Engineer: The target is a multidrug ABC transporter ATP-binding protein: MRTSPAPRTAPPAGATGSPAVDVAGVRKGFGRGERRVRAVDGVSLRVQRGEVVALLGPNGAGKTTLLDMVLGFTDPDDGTVRTLGAAPRESVRAGRIGAVLQTGGLLDDLSVRETVAMVATLHRDHLAVDEALERAGAAGFARRKVSKCSGGEQQRLRFALALLPEPDLLVLDEPTAGMDVGARREFWAAMHAEAERGRTVVFATHYLDEAEEFAARTVVLKGGRVVADAPTAQVQALAGHRVVSFRWDGPGPVVVPGATPLEPAGGRTRLTGPDTDAIARQLLATPGASELEITHAGLEEAFLGLTAD

The starting minibinder is: SIWEWLPIIYIQGGRKNGLSEKRQKAFYEILKVEQTNLSKEEKRKKIDEITEEHEEDLKDKLDEIFGN

In silico complex, binder last:
């Protein structure tokens, strides 16, 4: 009998050495007594080098807290976190992790170029300033003062800063919040180009379309727990289902061929399936079914029905 | 040394309470060094001097960032 010739979690391409992110059984709470919140409640997550992973979920699902632990900004109450084979703070100190977070201070009276140039001097090795600006899509406003930049332009500046040390791992926490659709797509295209250069990327979003377009793998958080971790196409297929909801006054449970029950909501019975039009036609012909609605399942809603998958 | 943390102090220092006037001063001094025609090695030596001069304030911020 052969022993395992390769690690179980190693992907065929892009895997070298230790995982880029290795989160094992972590828990993290804040506050005490009645106000205690368990922001992360038993999360395990392994990201291989070269992967692009979306961390998807609503606000409050634990995304920011988990990424803060990956960056070493907060310690877990239980479990372990390693990045790039080391403690997170060691990887950050070495310039191996770049981050674009939702906020962060910038000196208002410096130009974009002055900001990048100043931060570049703080790194032992760094991209040329103009190259960092170009890769981040900030070259066109390089001479503009930070105080005159939009929120989206400031986020491109932050991306340029993150790229300076040529990190192995990029961590982005909803970096496009507040941008229009075009600006968001341009930002993500620049991020995707960095992933194509071989960087590992973990990004948090609550927009499924960003995960669909830019991540090969999607990890869904709800209530501080991982409720799905699958190829993005699989997550997309689940979220694309339509839901038929209706009031049910019939005897016993409703049975419709081709339909899968979902958790009831608001006193309504809910079914899904590949042909919601056929489900709806049958329900309209069924005594006891009334007030029928067909809607698209939200990603959160789809995963409530598939927590056992 | 505190110098290895300077990029994170700059970037994260404004996340919650902004950069204090004292921390801004250190980074303005670093900017002035960057703008000189000094060699990379000479610039690094001057940045070390600035970091030592502002060490207490920079360490306080680092502790805040990492929850100490």
């Amino acid at each position: 009998m052969r022993t395992s010739p390769a690690p179980r979690t190693a992907p065929p391409a892009g895997a070298t050495g230790s995982p880029a992110v290795d989160v094992a059984g972590v828990r993290k709470g804040f506050g005490r007594g009645e106000r205690r919140v368990r922001a992360v409640d038993g999360v395990s997550l392994r990201v291989q080098r070269g992967e692009v992973v979306a961390l998807l979920g609503p606000n409050g699902a634990g995304k920011t807290t988990l990424l803060d632990m990956v960056l070493g900004f907060t310690d877990p109450d239980d479990g372990t976190v390693r990045t790039l084979g080391a403690a997170p703070r060691e990887s950050v100190r070495a310039g191996r992790i770049g981050a674009v977070l939702q906020t962060g201070g910038l000196l208002d009276d410096l130009s974009v170029r002055e900001t990048v140039a100043m931060v570049a001097t703080l790194h032992r090795d760094h991209l040329a300033v103009d190259e960092a600006l170009e890769r981040a899509g900030a070259a066109g406003f390089a001479r503009r003062k930070v105080s005159k930049c939009s929120g989206g332009e400031q986020q491109r500046l932050r991306f340029a800063l993150a790229l300076l040390p040529e990190p192995d791992l990029l961590v982005l926490d909803e970096p496009t919040a507040g941008m229009d659709v075009g600006a968001r797509r341009e930002f993500w295209a620049a991020m995707h180009a960095e992933a194509e250069r071989g960087r590992t990327v973990v990004f948090a979003t609550h927009y499924l379309d960003e995960a669909e377009e830019f991540a090969a793998r999607t990890v869904v958080l709800k209530g501080g727990r991982v409720v799905a971790d699958a190829p993005t196409a699989q997550v997309q297929a689940l979220a694309g289902h339509r839901v038929v909801s209706f009031r049910w006054d019939g005897p016993g449970p409703v049975v419709v061929p081709g339909a899968t029950p979902l958790e009831p909501a608001g006193g309504r019975t809910r079914l899904t399936g590949p042909d919601t039009d056929a489900i709806a036609r049958q329900l309209l012909a069924t005594p006891g079914a009334s007030e029928l609605e067909i809607t698209h399942a939200g990603l959160e809603e789809a995963f409530l029905g598939l927590t056992a998958d | 040394s505190i110098w290895e943390w300077l990029p994170i102090i700059y970037i994260q220092g404004g996340r919650k309470n902004g950069l204090s006037e004292k921390r801004q001063k250190a980074f303005y001094e670093i900017l002035k060094v960057e703008q000189t025609n000094l060699s990379k090695e000479e610039k690094r030596k001057k940045i070390d001097e600035i970091t030592e001069e502002h060490e207490e304030d920079l360490k306080d911020k680092l502790d805040e960032i990492f929850g100490n």

Analyst: All structures and outcomes here are computational predictions, not measurements.

Engineer: The binder's L31, in helix 2, rests against the target's L110, E114 and M118. Is L31I predicted to disrupt association?

Analyst: Yes, severely, and no reliable pose emerges. Isoleucine is equally hydrophobic but branches nearer the backbone, so shape probably matters here. L31 stays.

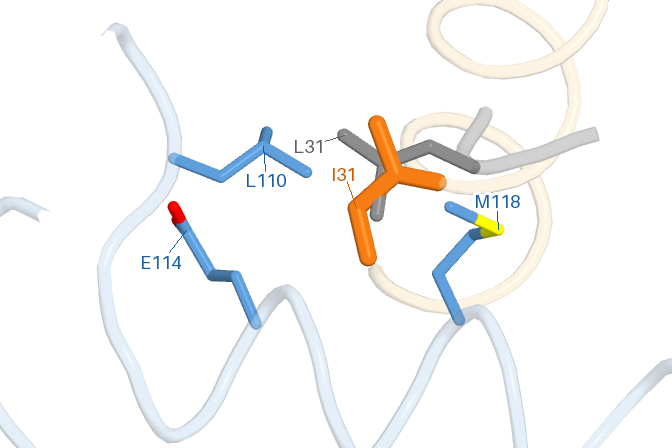
L31I beside the target's L110, E114 and M118, with the old side chain gray, the new one orange and target residues blue. Only one of the repeated predictions is pictured each time, with dashes for its possible hydrogen bonds; the description keeps to bonds found in a majority of the models.

Engineer: Our F66, in helix 3, lies against the target's G72, F73 and R89, and its backbone hydrogen-bonds to R89. Would F66I lose grip?

Analyst: Yes, its predicted grip loosens greatly, leaving the placement uncertain. Isoleucine likely cannot cover that surface as a flat ring does. We keep F66.

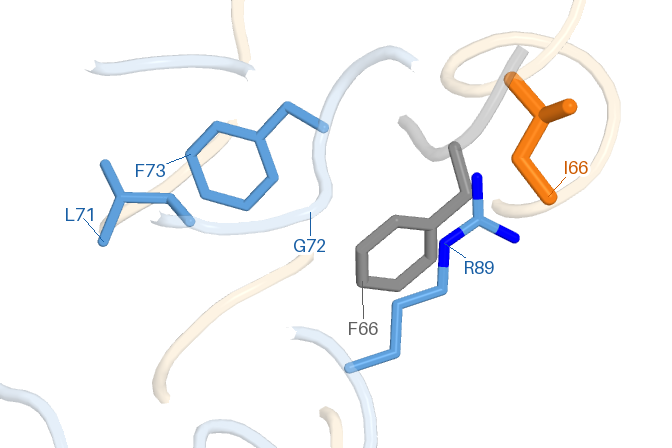
F66I, laid onto the earlier pose, near the target's G72, F73 and R89.

Engineer: In helix 1, E4 salt-bridges to the target's R93 and L6 touches its L122. In helix 2, E34 meets its A117 and T121. Do E4A, L6E and E34K together improve binding?

Analyst: No, they bring a large predicted regression and are dropped. The pose shifts: A4 touches R93 without a salt bridge, E6 only grazes L122, and K34 has no stable partner. Any of these losses could contribute.

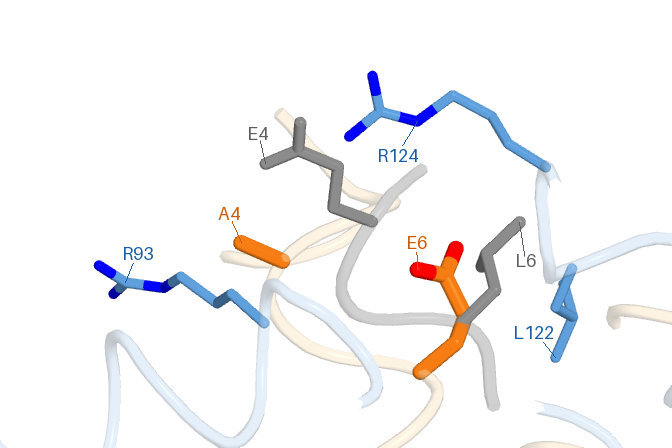
E4A and L6E with the target's R93, L122 and R124.

Engineer: G14, in a binder loop, skims the target's G104 and G105, while our R44, in helix 3, hydrogen-bonds to the backbone of its R124. What's the verdict on G14L with R44D?

Analyst: Very unfavourable, with much weaker predicted binding and no dependable pose. Leucine may crowd the target's loop, and aspartate cannot donate arginine's hydrogen bond, but the effects are inseparable. Neither is kept.

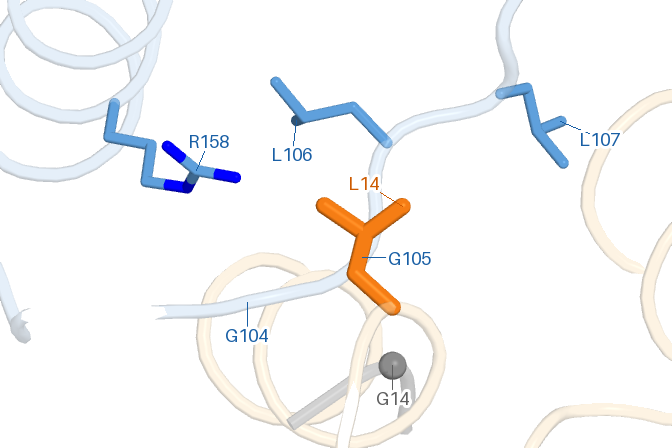
G14L, laid onto the earlier pose, near the target's G104, G105 and L106.

Engineer: Our Y28, in helix 2, contacts the target's L107, D109 and L110, hydrogen-bonding to D109. Summarise the consequence of Y28K.

Analyst: Enhanced predicted binding, making this mutant the current lead. K28 forms a salt bridge with D109 and still leans on L110. Lysine probably suits this spot by pairing a charged tip with a nonpolar stem.

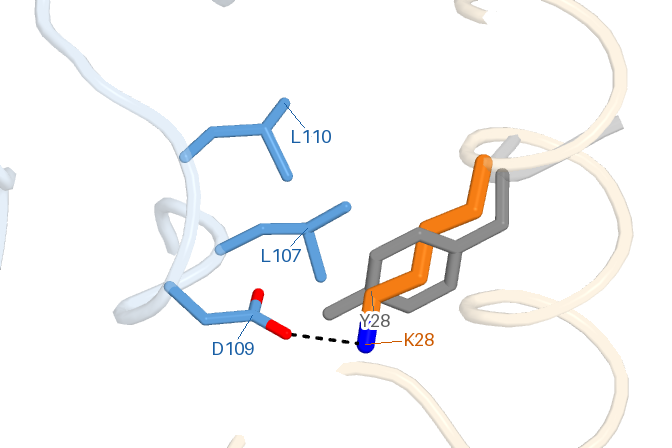
Y28K with the target's L107, D109 and L110.

Engineer: In helix 1, W3 brushes the target's T121 and L122. Our Y10 sits among its L106, L107, T115, M118 and V119, hydrogen-bonding to the L107 backbone. Does W3R with Y10F bind more tightly or loosely than the current lead?

Analyst: More tightly in the model, so both carry forward. R3 hydrogen-bonds to the backbones of T121 and L122. F10 gives up the hydrogen bond and L106 but keeps the rest. Elsewhere, our F27 gains the target's L122, our L19 loses its L107, and our K40 loses a hydrogen bond to its R124 backbone. Arginine's new bonds could explain the gain, as could phenylalanine's fit in a mostly hydrophobic patch.

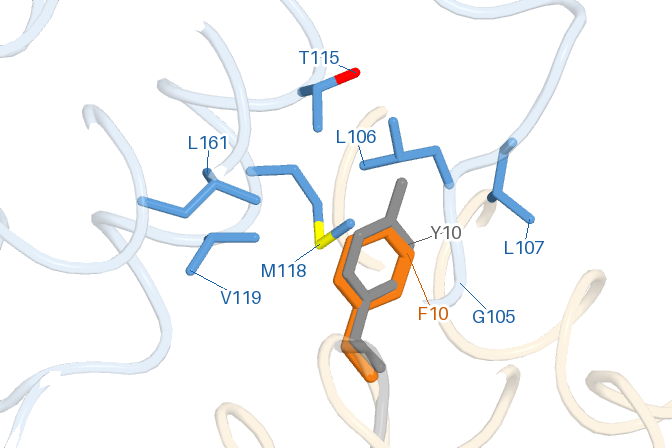
Y10F among the target's L106, L107, T115, M118 and V119.

Engineer: Our F66 still contacts the target's G72, F73 and R89. Does F66Q disrupt association?

Analyst: Yes, predicted association weakens, so F66 stays. Q66 retains the packing and backbone hydrogen bond with R89 but loses G72 and F73. With both isoleucine and glutamine falling short, the aromatic ring seems important.

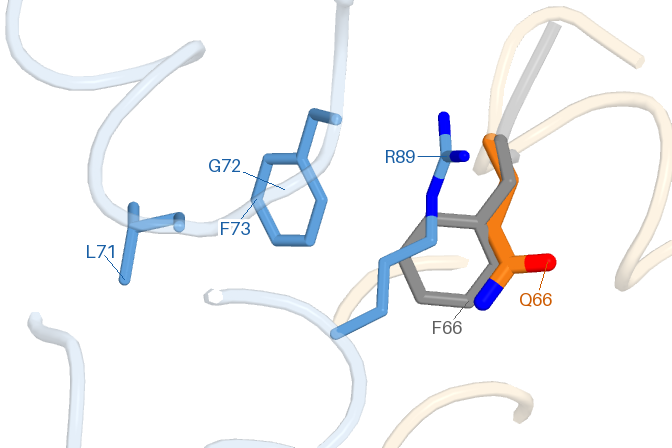
F66Q with the target's G72, F73 and R89.

Engineer: Our D60, in helix 3, has no lasting target contact. Would D60K lose grip?

Analyst: No, its predicted grip stays about the same, and the current lead stands. K60 finds no partner either, which probably explains why reversing the charge matters so little.

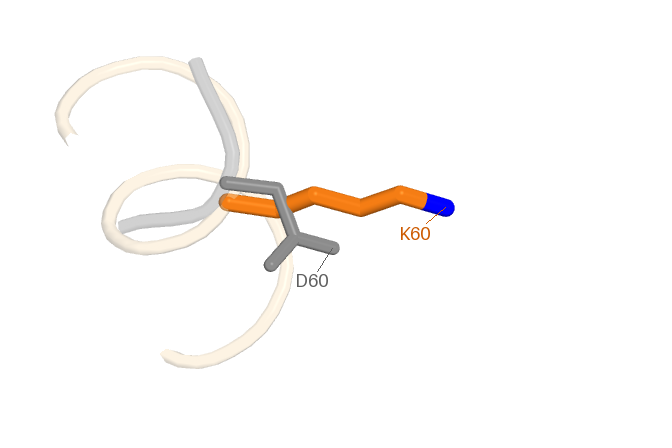
D60K, with no target residue close enough to draw.

Engineer: Our F27, in helix 2, presses on the target's M118 and L122, while K40, in helix 3, now has no regular partner. Is F27N with K40F an improvement?

Analyst: No, a steep predicted regression, without a credible pose. Small, polar asparagine plausibly leaves that hydrophobic surface uncovered, though K40F may share the blame. Both are discarded.

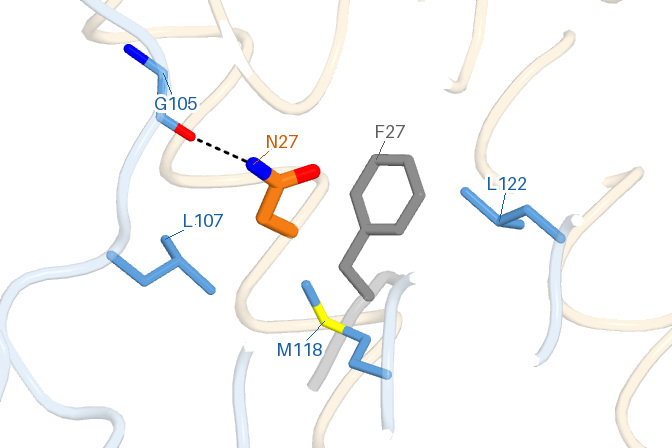
F27N near the target's L107, M118 and L122.

Engineer: Our E4 pairs with the target's R93, Q24 in helix 2 touches its L107, and E52 in helix 3 has no steady contact. What's the verdict on E4D, Q24K and E52K?

Analyst: Neutral: predicted binding barely changes, so none is adopted. D4 keeps the R93 salt bridge and adds one to the target's R124, K24 still touches L107, and K52 remains unengaged. The extra bridge brings no net gain in this combination.

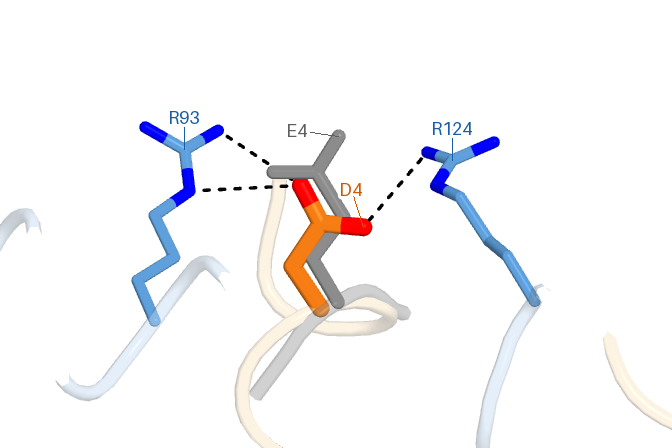
E4D with the target's R93 and R124.

Engineer: Our L6 touches the target's L122, K28 contacts its L107 and L110 while salt-bridging to D109, and I47, in helix 3, grazes its T121. Summarise the consequence of L6I, K28R and I47R.

Analyst: Greatly reduced predicted binding, so the current lead stays. No trustworthy pose remains to show why. Two substitutions look conservative but alter shape at established contacts, and the third introduces a charge.

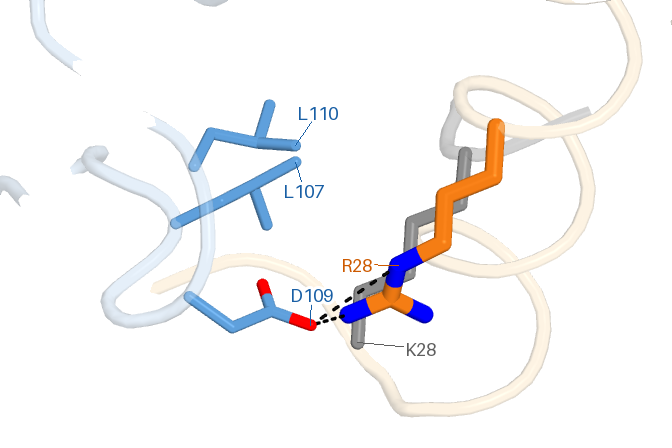
K28R near the target's L107, D109 and L110.

Engineer: In helix 1, L6 and P7 both meet the target's L122, and P7 also its H123. Our E34 lies against its A117 and T121. Does the L6K, P7D, E34R mutant bind more tightly or loosely?

Analyst: Far more loosely by prediction, with its position unresolved, so it is set aside. Two charges beside hydrophobic L122 could be costly, but so could the charge reversal at 34.

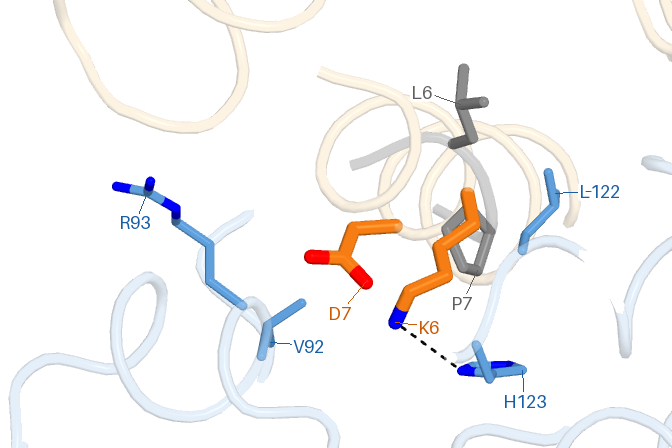
P7D and L6K near the target's R93, L122 and H123.

Engineer: Does E34K alone, at that contact with the target's A117 and T121, disrupt association?

Analyst: Yes, predicted association suffers badly and no convincing pose appears, so E34 stays. This substitution is damaging by itself and may account for much of the earlier triple mutant's loss. The contacts don't explain it, though the target's nearby R124 might disfavour positive charge.

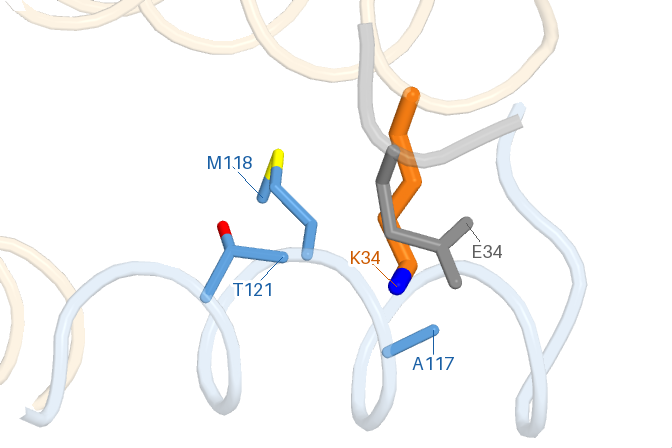
E34K near the target's A117, M118 and T121.

Engineer: Our I11, in helix 1, touches the target's L161 and shares a backbone hydrogen bond with its G105. Q24 meets its L107, and L58, in helix 3, has no consistent contact. Would I11E, Q24K and L58F together lose grip?

Analyst: No, the predicted grip tightens, and all three are kept. E11 retains L161 but loses the G105 bond, K24 retains L107, and F58 stays unengaged. Our F10 regains the target's L106, our R15 trades its L101 for F73, and our F27 loses its L122. These shifts don't clearly explain the gain, and no substitution can take sole credit.

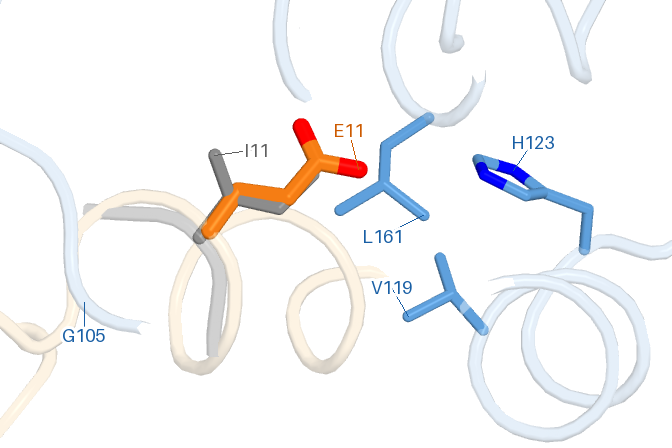
I11E with the target's G105, V119, H123 and L161.

Engineer: Which design is best overall?

Analyst: That last mutant, carrying W3R, Y10F, I11E, Q24K, Y28K and L58F. It has a confidently modelled interface and far better predicted binding than the start: SIREWLPIIFEQGGRKNGLSEKRKKAFKEILKVEQTNLSKEEKRKKIDEITEEHEEDFKDKLDEIFGN

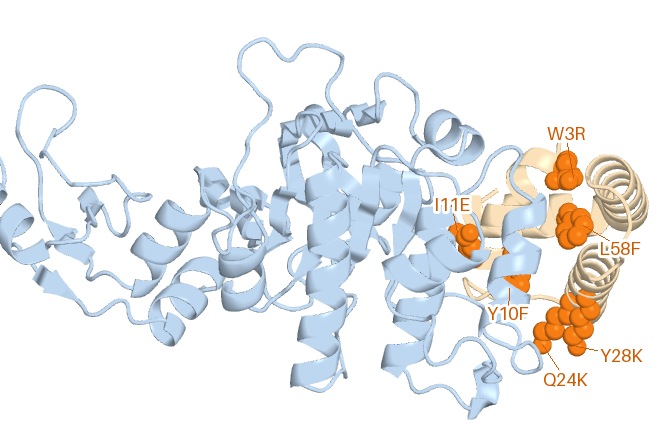
The final complex, target pale blue and binder pale orange, with changed side chains as orange spheres.

Engineer: What does this target want from a binder?

Analyst: The predictions favour hydrophobic cover for the target's L107, L110, M118, V119 and L122, supplied by our L6, P7, F10, F27, I30 and L31, plus an aromatic ring at 66 against its G72 and F73. Around these, they favour lysine at 28 for the target's D109, an acid at 4 for its R93, and glutamate retained at 34. The best design also pairs R15 with the target's D68 and R3 with its T121 backbone.

They disfavour isoleucine at 31, isoleucine or glutamine at 66, and lysine at 34. Charges at 6 and 7, asparagine at 27 and bulk at 14 also look risky, though these appear only alongside other substitutions.